Substitutions in a nanobody modelled against a DUF3795 protein

An aspartate on a surface loop, next to a group of aromatic side chains, marks the nanobody's site on a DUF3795 domain-containing protein from Bacillota. All structures here are models, and every statement about binding is a prediction drawn from them rather than a measurement.

Target sequence: MTVMKEILSKCGFRCDLCPAYSENITCDEDKKAVSEGWKRLFGFEIPPEEIECVGCHNKGNHPDNGCPVRPCAVERNIENCGFCDNFECDALKTRTGFLDDYLKKRSVDISTADYERYIVPYESRERMKSIKSKNELDNNLK

Starting nanobody sequence: QVQLVESGGGLVQAEGSLRLSCLVSGDTFSTSNVGWYRQAPGKQREFVARIWFFGSIDYADSVRGRFTISKDNSKKTLYLQMGSLQPEDTAVYYCRLNDPDEYWGQGTQVTVSS

Here is the predicted structure of the unmutated complex.
């Protein structure tokens, strides 16, 4: 198990829990396992050599290079979308909500191990709303 | 029992535009990865564009900036808006749905004349 500290992507994914995050990759077999797991669960077709992710706060490889959220948040110079005045835009809603319909369809068929490894890191909707609410309260300090 | 039906192909002049459609049957469209591939005579089928169900969009380098993929979940329809067409874009274009089971349409011919 890696360090307990949270590392959040721009859209609130838990990079510290993500099996593709560079700190969670120790060998080529780890890359193959993630590539195969993502294909099995989500149909993603990302080859092992493209798996290792440096996270949204660093330059380098991101397996999801077509993401609309990361470049927007970088351009706005915000830590994550919970600091955005345009919370909750359509791009963010898609990123934070994509598991809702997926889990309705498939939740009874997903093993506990697959859920912890491939679902939990990407459950970000309530986390992002909580961050946004906290930021609004801080802005209203007495 | 997912079925995919492409339409909108045809003959078009170079620098012209064309819009392909793919109608998808079944209930999984909105939670599936969807995309377009193409195959020219004597060549292997190649990736053109895709929308991952988490919202990210990828394009092949050869079409980036000229083609736009989009979808309408209420109509269960995938689109490919093709602009600045060149003779090398001539191919059969196939719709693909992946959830992770894979489904293909029959293809629609696009021919770009000079």
């Amino acid at each position: 198990m890696t360090v307990m500290k949270e590392i959040l992507s721009k859209c609130g994914f838990r990079c510290d829990l993500c099996p593709a995050y560079s700190e969670n990759i120790t060998c080529d077999e780890d890359k193959k396992a993630v590539s195969e797991g993502w294909k099995r669960l989500f149909g993603f077709e990302i080859p092992p050599e493209e798996i290792e992710c440096v996270g949204c706060h660093n330059k380098g490889n991101h397996p999801d290079n077509g993401c609309p959220v990361r470049p927007c948040a970088v351009e706005r110079n915000i830590e994550n979308c919970g600091f955005c005045d345009n919370f909750e835009c359509d791009a963010l809603k898609t990123r934070t909500g994509f598991l809702d319909d997926y889990l309705k369809k498939r939740s009874v068929d997903i093993s506990t191990a697959d859920y912890e490894r491939y679902i939990v890191p990407y459950e970000s909707r309530e986390r992002m709303k909580s961050i946004k609410s906290k930021n609004e309260l801080d802005n209203n300090l007495k | 029992q997912v079925q995919l039906v492409e339409s909108g192909g045809g003959l078009v002049q170079a620098e012209g535009s064309l819009r392909l459609s793919c109608l998808v049957s079944g209930d999984t469209f909105s939670t599936s990865n969807v995309g377009w591939y193409r195959q020219a005579p004597g060549k292997q089928r190649e990736f053109v564009a895709r929308i991952w169900f988490f919202g990210s969009i990828d394009y092949a380098d050869s079409v980036r900036g000229r083609f736009t993929i989009s979808k309408d979940n209420s109509k269960k329809t995938l689109y490919l808006q093709m602009g600045s067409l060149q003779p090398e874009d001539t191919a059969v274009y196939y719709c693909r749905l992946n959830d992770p089971d894979e489904y293909w349409g029959q293809g629609t011919q696009v021919t770009v004349s000079s």

Residues are numbered sequentially along each chain, without an antibody numbering scheme. The aspartate is target Asp64, and the aromatic group comprises Phe42, Phe44, Phe98 and Tyr102. In the starting design, the nanobody's CDR2 loop covers this group and reaches Asp64, Gly66 and Arg95. CDR1 lies against target Phe42, Asp101 and Lys105, while CDR3 meets Glu45 and Arg106. Each variant carries one nanobody substitution and is compared with the baseline, the best design up to that point.

Variant 1. With p.Ser56Ala in CDR2, computed binding goes down sharply. Nanobody Ser56 hydrogen-bonds to target Asp64 and Arg95 and rests against Gly66, whereas the alanine variant cannot be placed reliably on the target. A serine hydroxyl can both donate and accept hydrogen bonds, which suits a spot between an acidic and a basic residue. Alanine lacks only this group, so its removal is the likely cause.

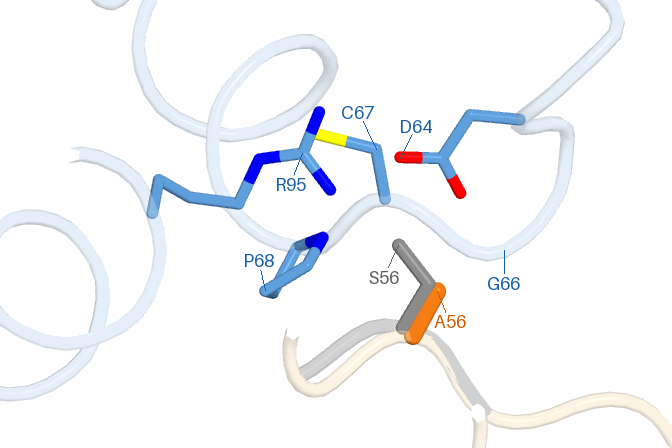
The p.Ser56Ala site with target Asp64, Gly66 and Arg95; in all close-ups the old side chain is gray, the new one orange and the target's residues blue. In every panel, a dashed line is a polar contact in that particular model; the description keeps to bonds found in a majority of the models.

Variant 2. The CDR2 substitution p.Phe54Trp is predicted to be beneficial. Phenylalanine packs against target Phe44, Asp64 and Phe98. Tryptophan keeps these contacts, extends to Phe13, Arg95 and Tyr122, and forms hydrogen bonds to Asp64 and, through its backbone, to Arg95. The larger ring probably fills the hollow more completely, and its NH offers the aspartate a donor that phenylalanine lacks. In CDR1, Ser30 gains a hydrogen bond to target Asp101, while Asn33 gains one to the Gly43 backbone and packs against Phe44. This variant becomes the baseline.

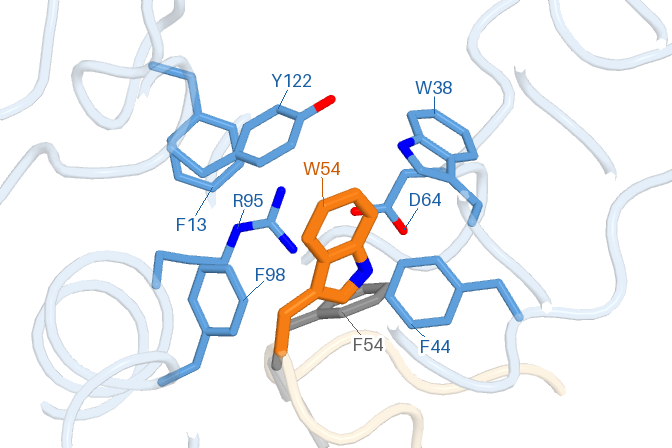
The p.Phe54Trp site with target Phe13, Phe44, Asp64, Arg95, Phe98 and Tyr122.

Variant 3. At the same position, p.Trp54Asp makes predicted binding much weaker. The extensive packing of the tryptophan gives way to a model with no dependable binding arrangement. Aspartate is presumably too small to fill the aromatic hollow, and it would bring a negative charge close to target Asp64. Trp54 stays.

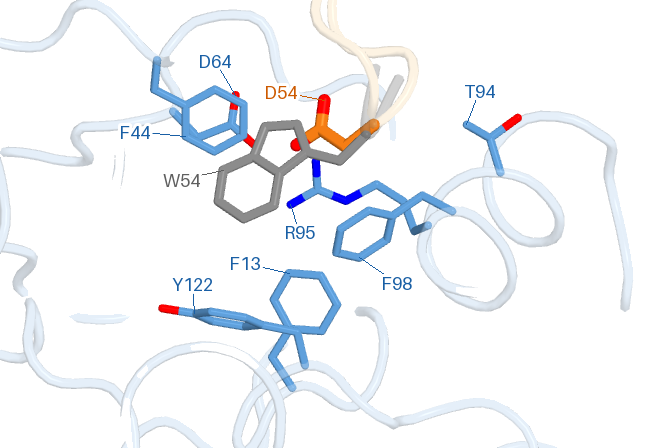
The p.Trp54Asp variant laid onto the baseline pose, with target Phe44, Asp64, Arg95 and Phe98.

Variant 4. In CDR1, p.Asp27Asn is predicted to diminish binding greatly. Nanobody Asp27 hydrogen-bonds to target Lys105 through its backbone, and the asparagine variant has no well-defined placement. That contact does not explain the result, since asparagine has the same backbone. Loss of a negative charge near the lysine may contribute.

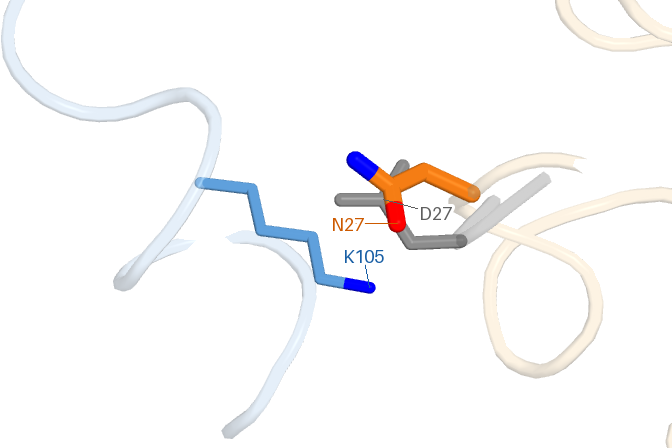
The p.Asp27Asn variant laid onto the baseline pose, with target Lys105.

Variant 5. Computed binding falls steeply with p.Phe53Glu in CDR2. The baseline phenylalanine sits among target Phe42, Phe44, Phe98 and Tyr102, but with glutamate the modelled complex becomes uncertain. Burying a carboxylate among these rings would cost it its water shell with little in return, and the broad packing surface of the phenyl ring would also be lost.

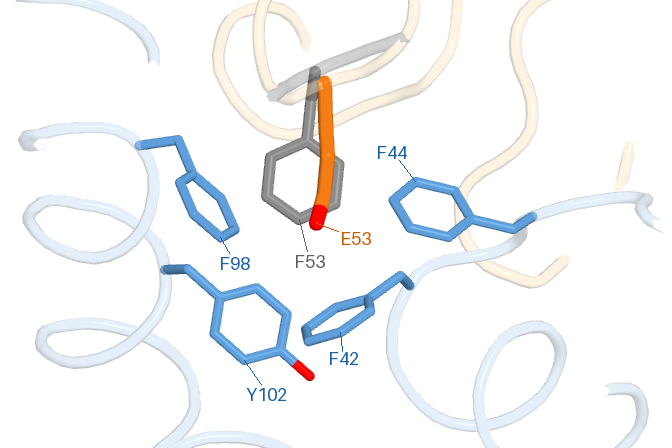
The p.Phe53Glu variant laid onto the baseline pose, with target Phe42, Phe44, Phe98 and Tyr102.

Variant 6. The CDR1 substitution p.Asn33Gln is predicted to be deleterious. Nanobody Asn33 hydrogen-bonds to the backbone of target Phe42 and Gly43 and packs against Phe44, whereas glutamine holds no lasting contact. Nanobody Trp52 also loses its packing on target Glu45, and Trp54 its packing on Asp64 and Arg95. The amide is still present, so the extra methylene probably moves it out of register with the target backbone.

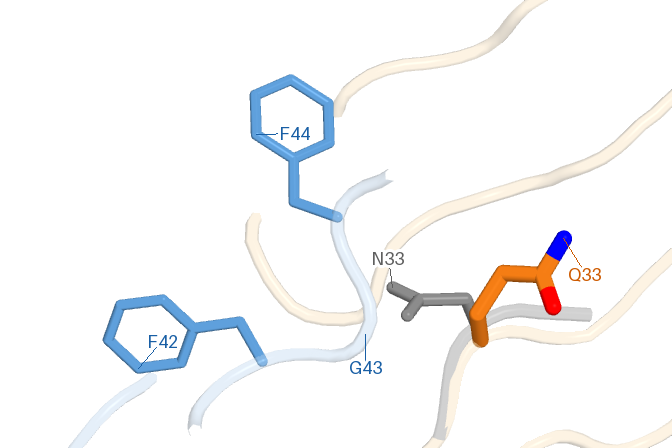
The p.Asn33Gln site with target Phe42, Gly43 and Phe44.

Variant 7. For p.Ser56Gly, predicted binding is far weaker. Glycine only grazes target Asp64 and Gly66, and the serine's hydrogen bonds to Asp64 and Arg95 are gone. The CDR1 contacts that appeared in variant 2 disappear as well. As with alanine, the missing hydroxyl is the simplest explanation, although glycine may also loosen the loop.

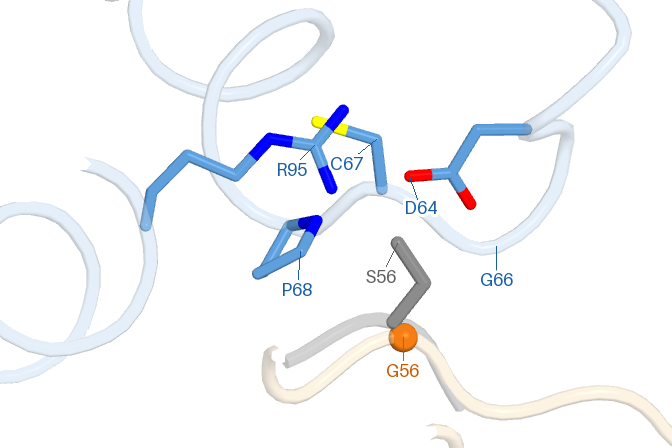
The p.Ser56Gly site with target Asp64, Gly66 and Arg95.

Variant 8. Introducing p.Ser56Tyr is predicted to be strongly deleterious. No credible bound arrangement replaces the one in which serine links target Asp64 and Arg95. Tyrosine has a hydroxyl, but carries it at the far end of a bulky ring, probably well beyond the point where these two residues can use it.

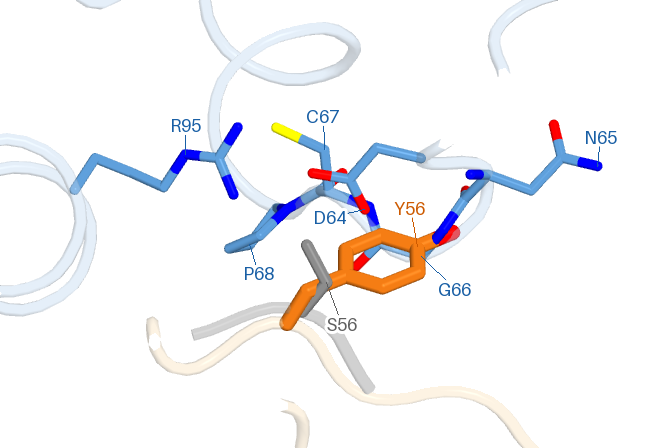
The p.Ser56Tyr variant laid onto the baseline pose, with target Asp64, Asn65, Gly66 and Arg95.

Variant 9. With p.Ser56Phe, computed binding goes down by a wide margin, and the nanobody's position on the target is left in doubt. Phenylalanine cannot reproduce either of the serine's hydrogen bonds and is likely to crowd the target loop around Gly66. Although nanobody positions 53 and 54 accommodate rings, position 56 faces a more polar surface.

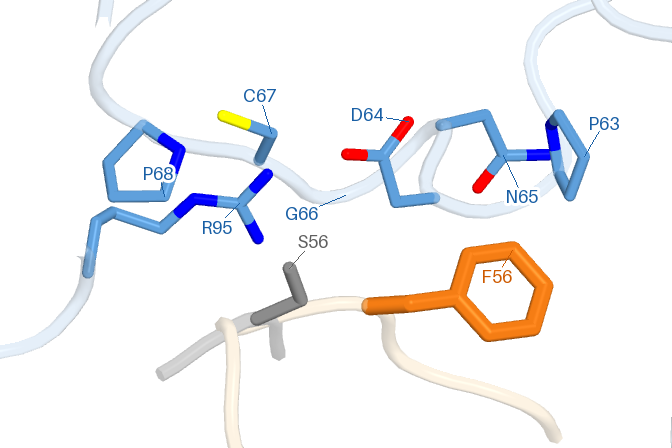
The p.Ser56Phe site with target Asp64, Gly66, Pro68 and Arg95.

Variant 10. In CDR2, p.Trp52Met is predicted to boost binding. Tryptophan packs against target Phe44 and Glu45, and methionine keeps only the Phe44 contact. Nanobody Trp54 gains packing on target Phe42, while Asn33 and Phe53 lose theirs on Phe44 and Ser30 loses its hydrogen bond to Asp101. These contacts alone do not account for the gain. One possibility is that the slimmer, flexible side chain lets the neighbouring tryptophan settle more favorably. Met52 joins Trp54 in the new baseline.

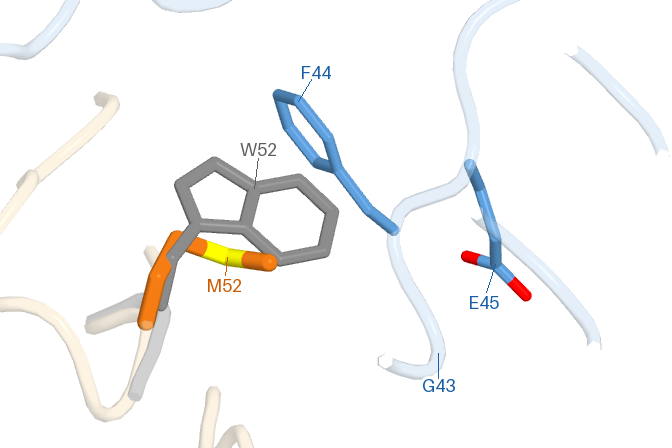
The p.Trp52Met site with target Gly43, Phe44 and Glu45.

Variant 11. Predicted binding is weaker with p.Asn33Leu. Leucine packs against target Phe44 but cannot make the asparagine's hydrogen bonds to the Phe42 and Gly43 backbone. A new hydrogen bond from Asn98 in CDR3 to target Glu45 evidently does not compensate. Taken with the glutamine result, this suggests that position 33 needs both a polar group and the right reach.

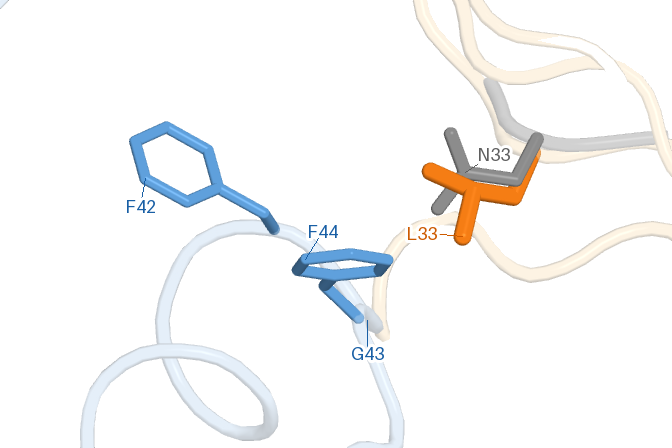
The p.Asn33Leu site with target Phe42, Gly43 and Phe44.

Variant 12. The CDR1 substitution p.Thr28Val is predicted to be neutral. In the baseline, threonine makes only glancing contact with target Lys105 and Arg106, and valine similarly brushes Lys105. The two side chains are alike in shape, and the hydroxyl appears to contribute little at this edge of the interface. The baseline keeps Thr28.

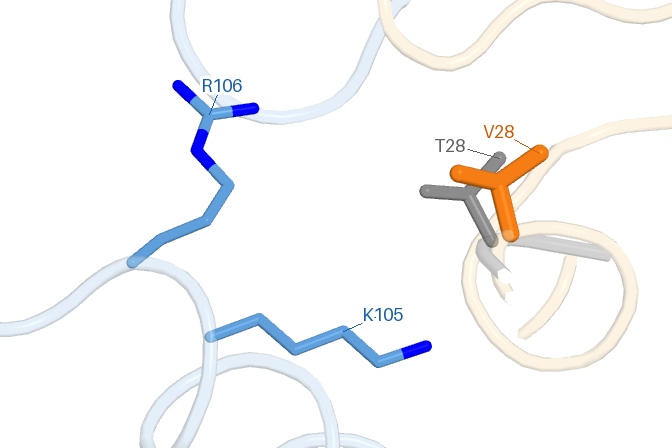
The p.Thr28Val site with target Lys105 and Arg106.

Variant 13. A large drop in computed binding follows p.Phe53Val. Phenylalanine packs against target Phe42, Phe98 and Tyr102 in this baseline, while valine reaches Phe98 alone. Since both a charged and a small nonpolar replacement fare badly, hydrophobicity by itself seems insufficient. The position probably needs a side chain large enough to span the target's rings.

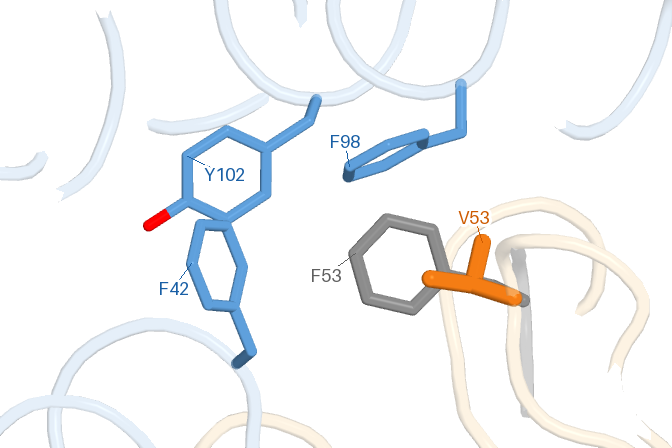
The p.Phe53Val site with target Phe42, Phe98 and Tyr102.

Variant 14. In CDR1, p.Ser32Thr is predicted to diminish binding. Serine lightly touches target Arg106, and threonine has no persistent contact with the target. So faint an interaction hardly explains the outcome. The added methyl group may instead disturb the loop beside nanobody Asn33.

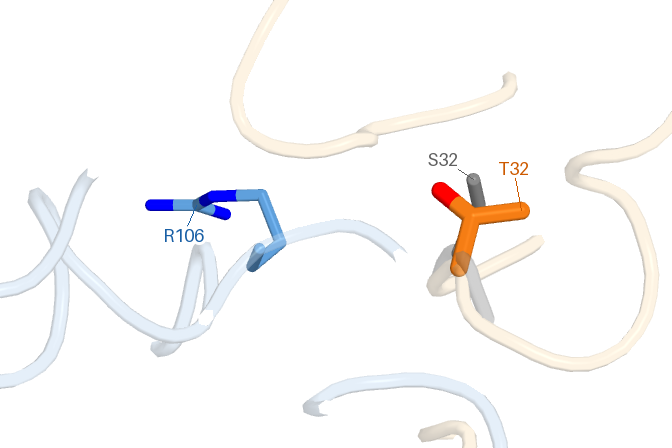
The p.Ser32Thr site with target Arg106.

Variant 15. With p.Gly55Gln in CDR2, predicted binding is much weaker. Glycine makes only marginal contact with target Pro68 and Thr94, yet the glutamine variant yields no trustworthy model of the complex. Lost contacts are an unlikely cause. Glycine can adopt backbone angles unfavorable to other residues and may permit the turn between nanobody Trp54 and Ser56, or there may be no room for a long side chain.

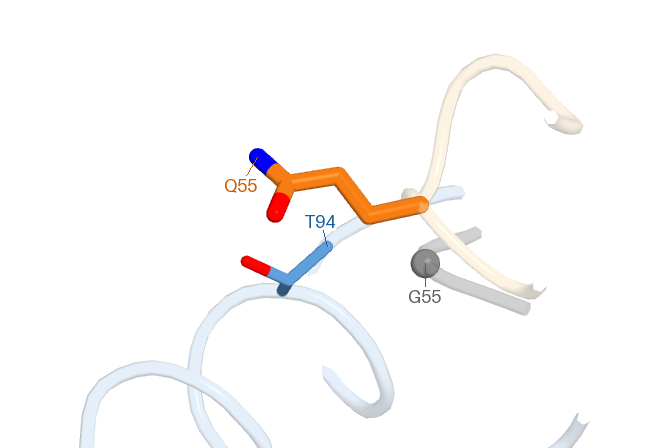
The p.Gly55Gln site with target Thr94.

Variant 16. The substitution p.Ser56Ile is predicted to be highly deleterious. The serine's links to target Asp64, Arg95 and Gly66 give way to an unresolved binding arrangement. Isoleucine is branched and nonpolar, and it shares with every other replacement tried here an inability to place a hydroxyl close to the backbone. That common feature plausibly explains why smaller and larger residues fare alike.

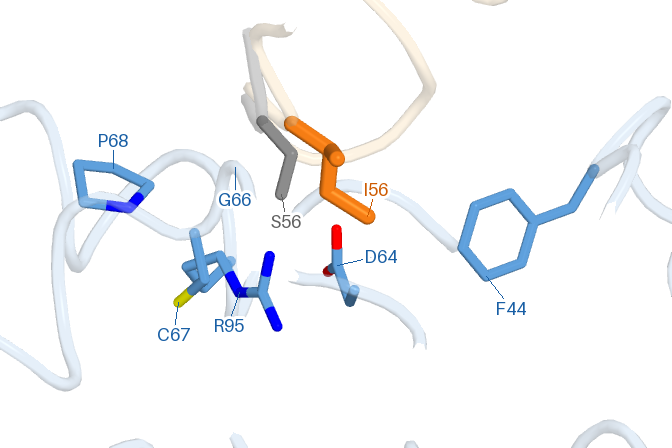
The p.Ser56Ile variant laid onto the baseline pose, with target Asp64, Gly66 and Arg95.

The best design overall is variant 10, which carries p.Trp52Met + p.Phe54Trp. Its predicted binding is far stronger than that of the starting nanobody, and its interface is modelled with confidence.

Final nanobody sequence: QVQLVESGGGLVQAEGSLRLSCLVSGDTFSTSNVGWYRQAPGKQREFVARIMFWGSIDYADSVRGRFTISKDNSKKTLYLQMGSLQPEDTAVYYCRLNDPDEYWGQGTQVTVSS

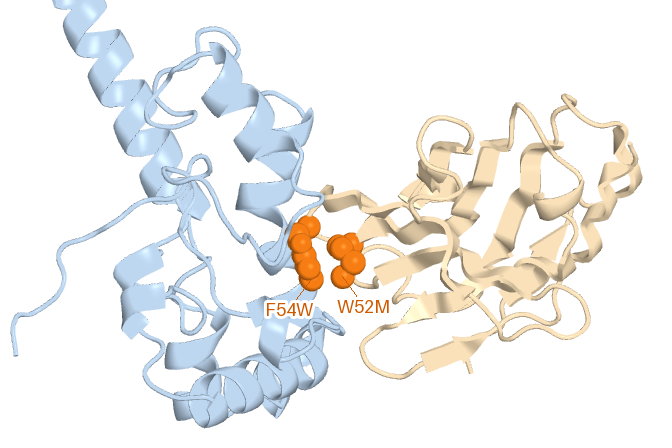
The whole final complex, with the target in pale blue, the nanobody in pale orange and the side chains that differ from the start as orange spheres.

Against this target, the predictions favor a CDR2 that combines aromatic packing with a closely placed hydroxyl. Nanobody position 53 calls for a ring that spans target Phe42, Phe98 and Tyr102. Position 54 does best with tryptophan, which in the final model packs against Phe42, Phe44 and Phe98 and hydrogen-bonds to Asp64. Position 56 needs serine to link Asp64 and Arg95. Beside these, glycine is preferred to glutamine at 55, and methionine to tryptophan at 52, where it lies against target Phe44.

In CDR1, the models favor Asn33 for its hydrogen bonds to the target backbone, along with Asp27 and Ser32, whose roles are less clear. Position 28 accepts threonine or valine. The final interface also includes hydrogen bonds from nanobody Ile57 and Asp58 to the target Gly66 backbone and a salt bridge from Arg96 to target Glu45, though these positions are untested. The changes predicted to be worth avoiding are acidic residues at 53 or 54, a small side chain at 53, removal of the charge at 27, a longer or nonpolar residue at 33, and any loss or displacement of the hydroxyl at 56.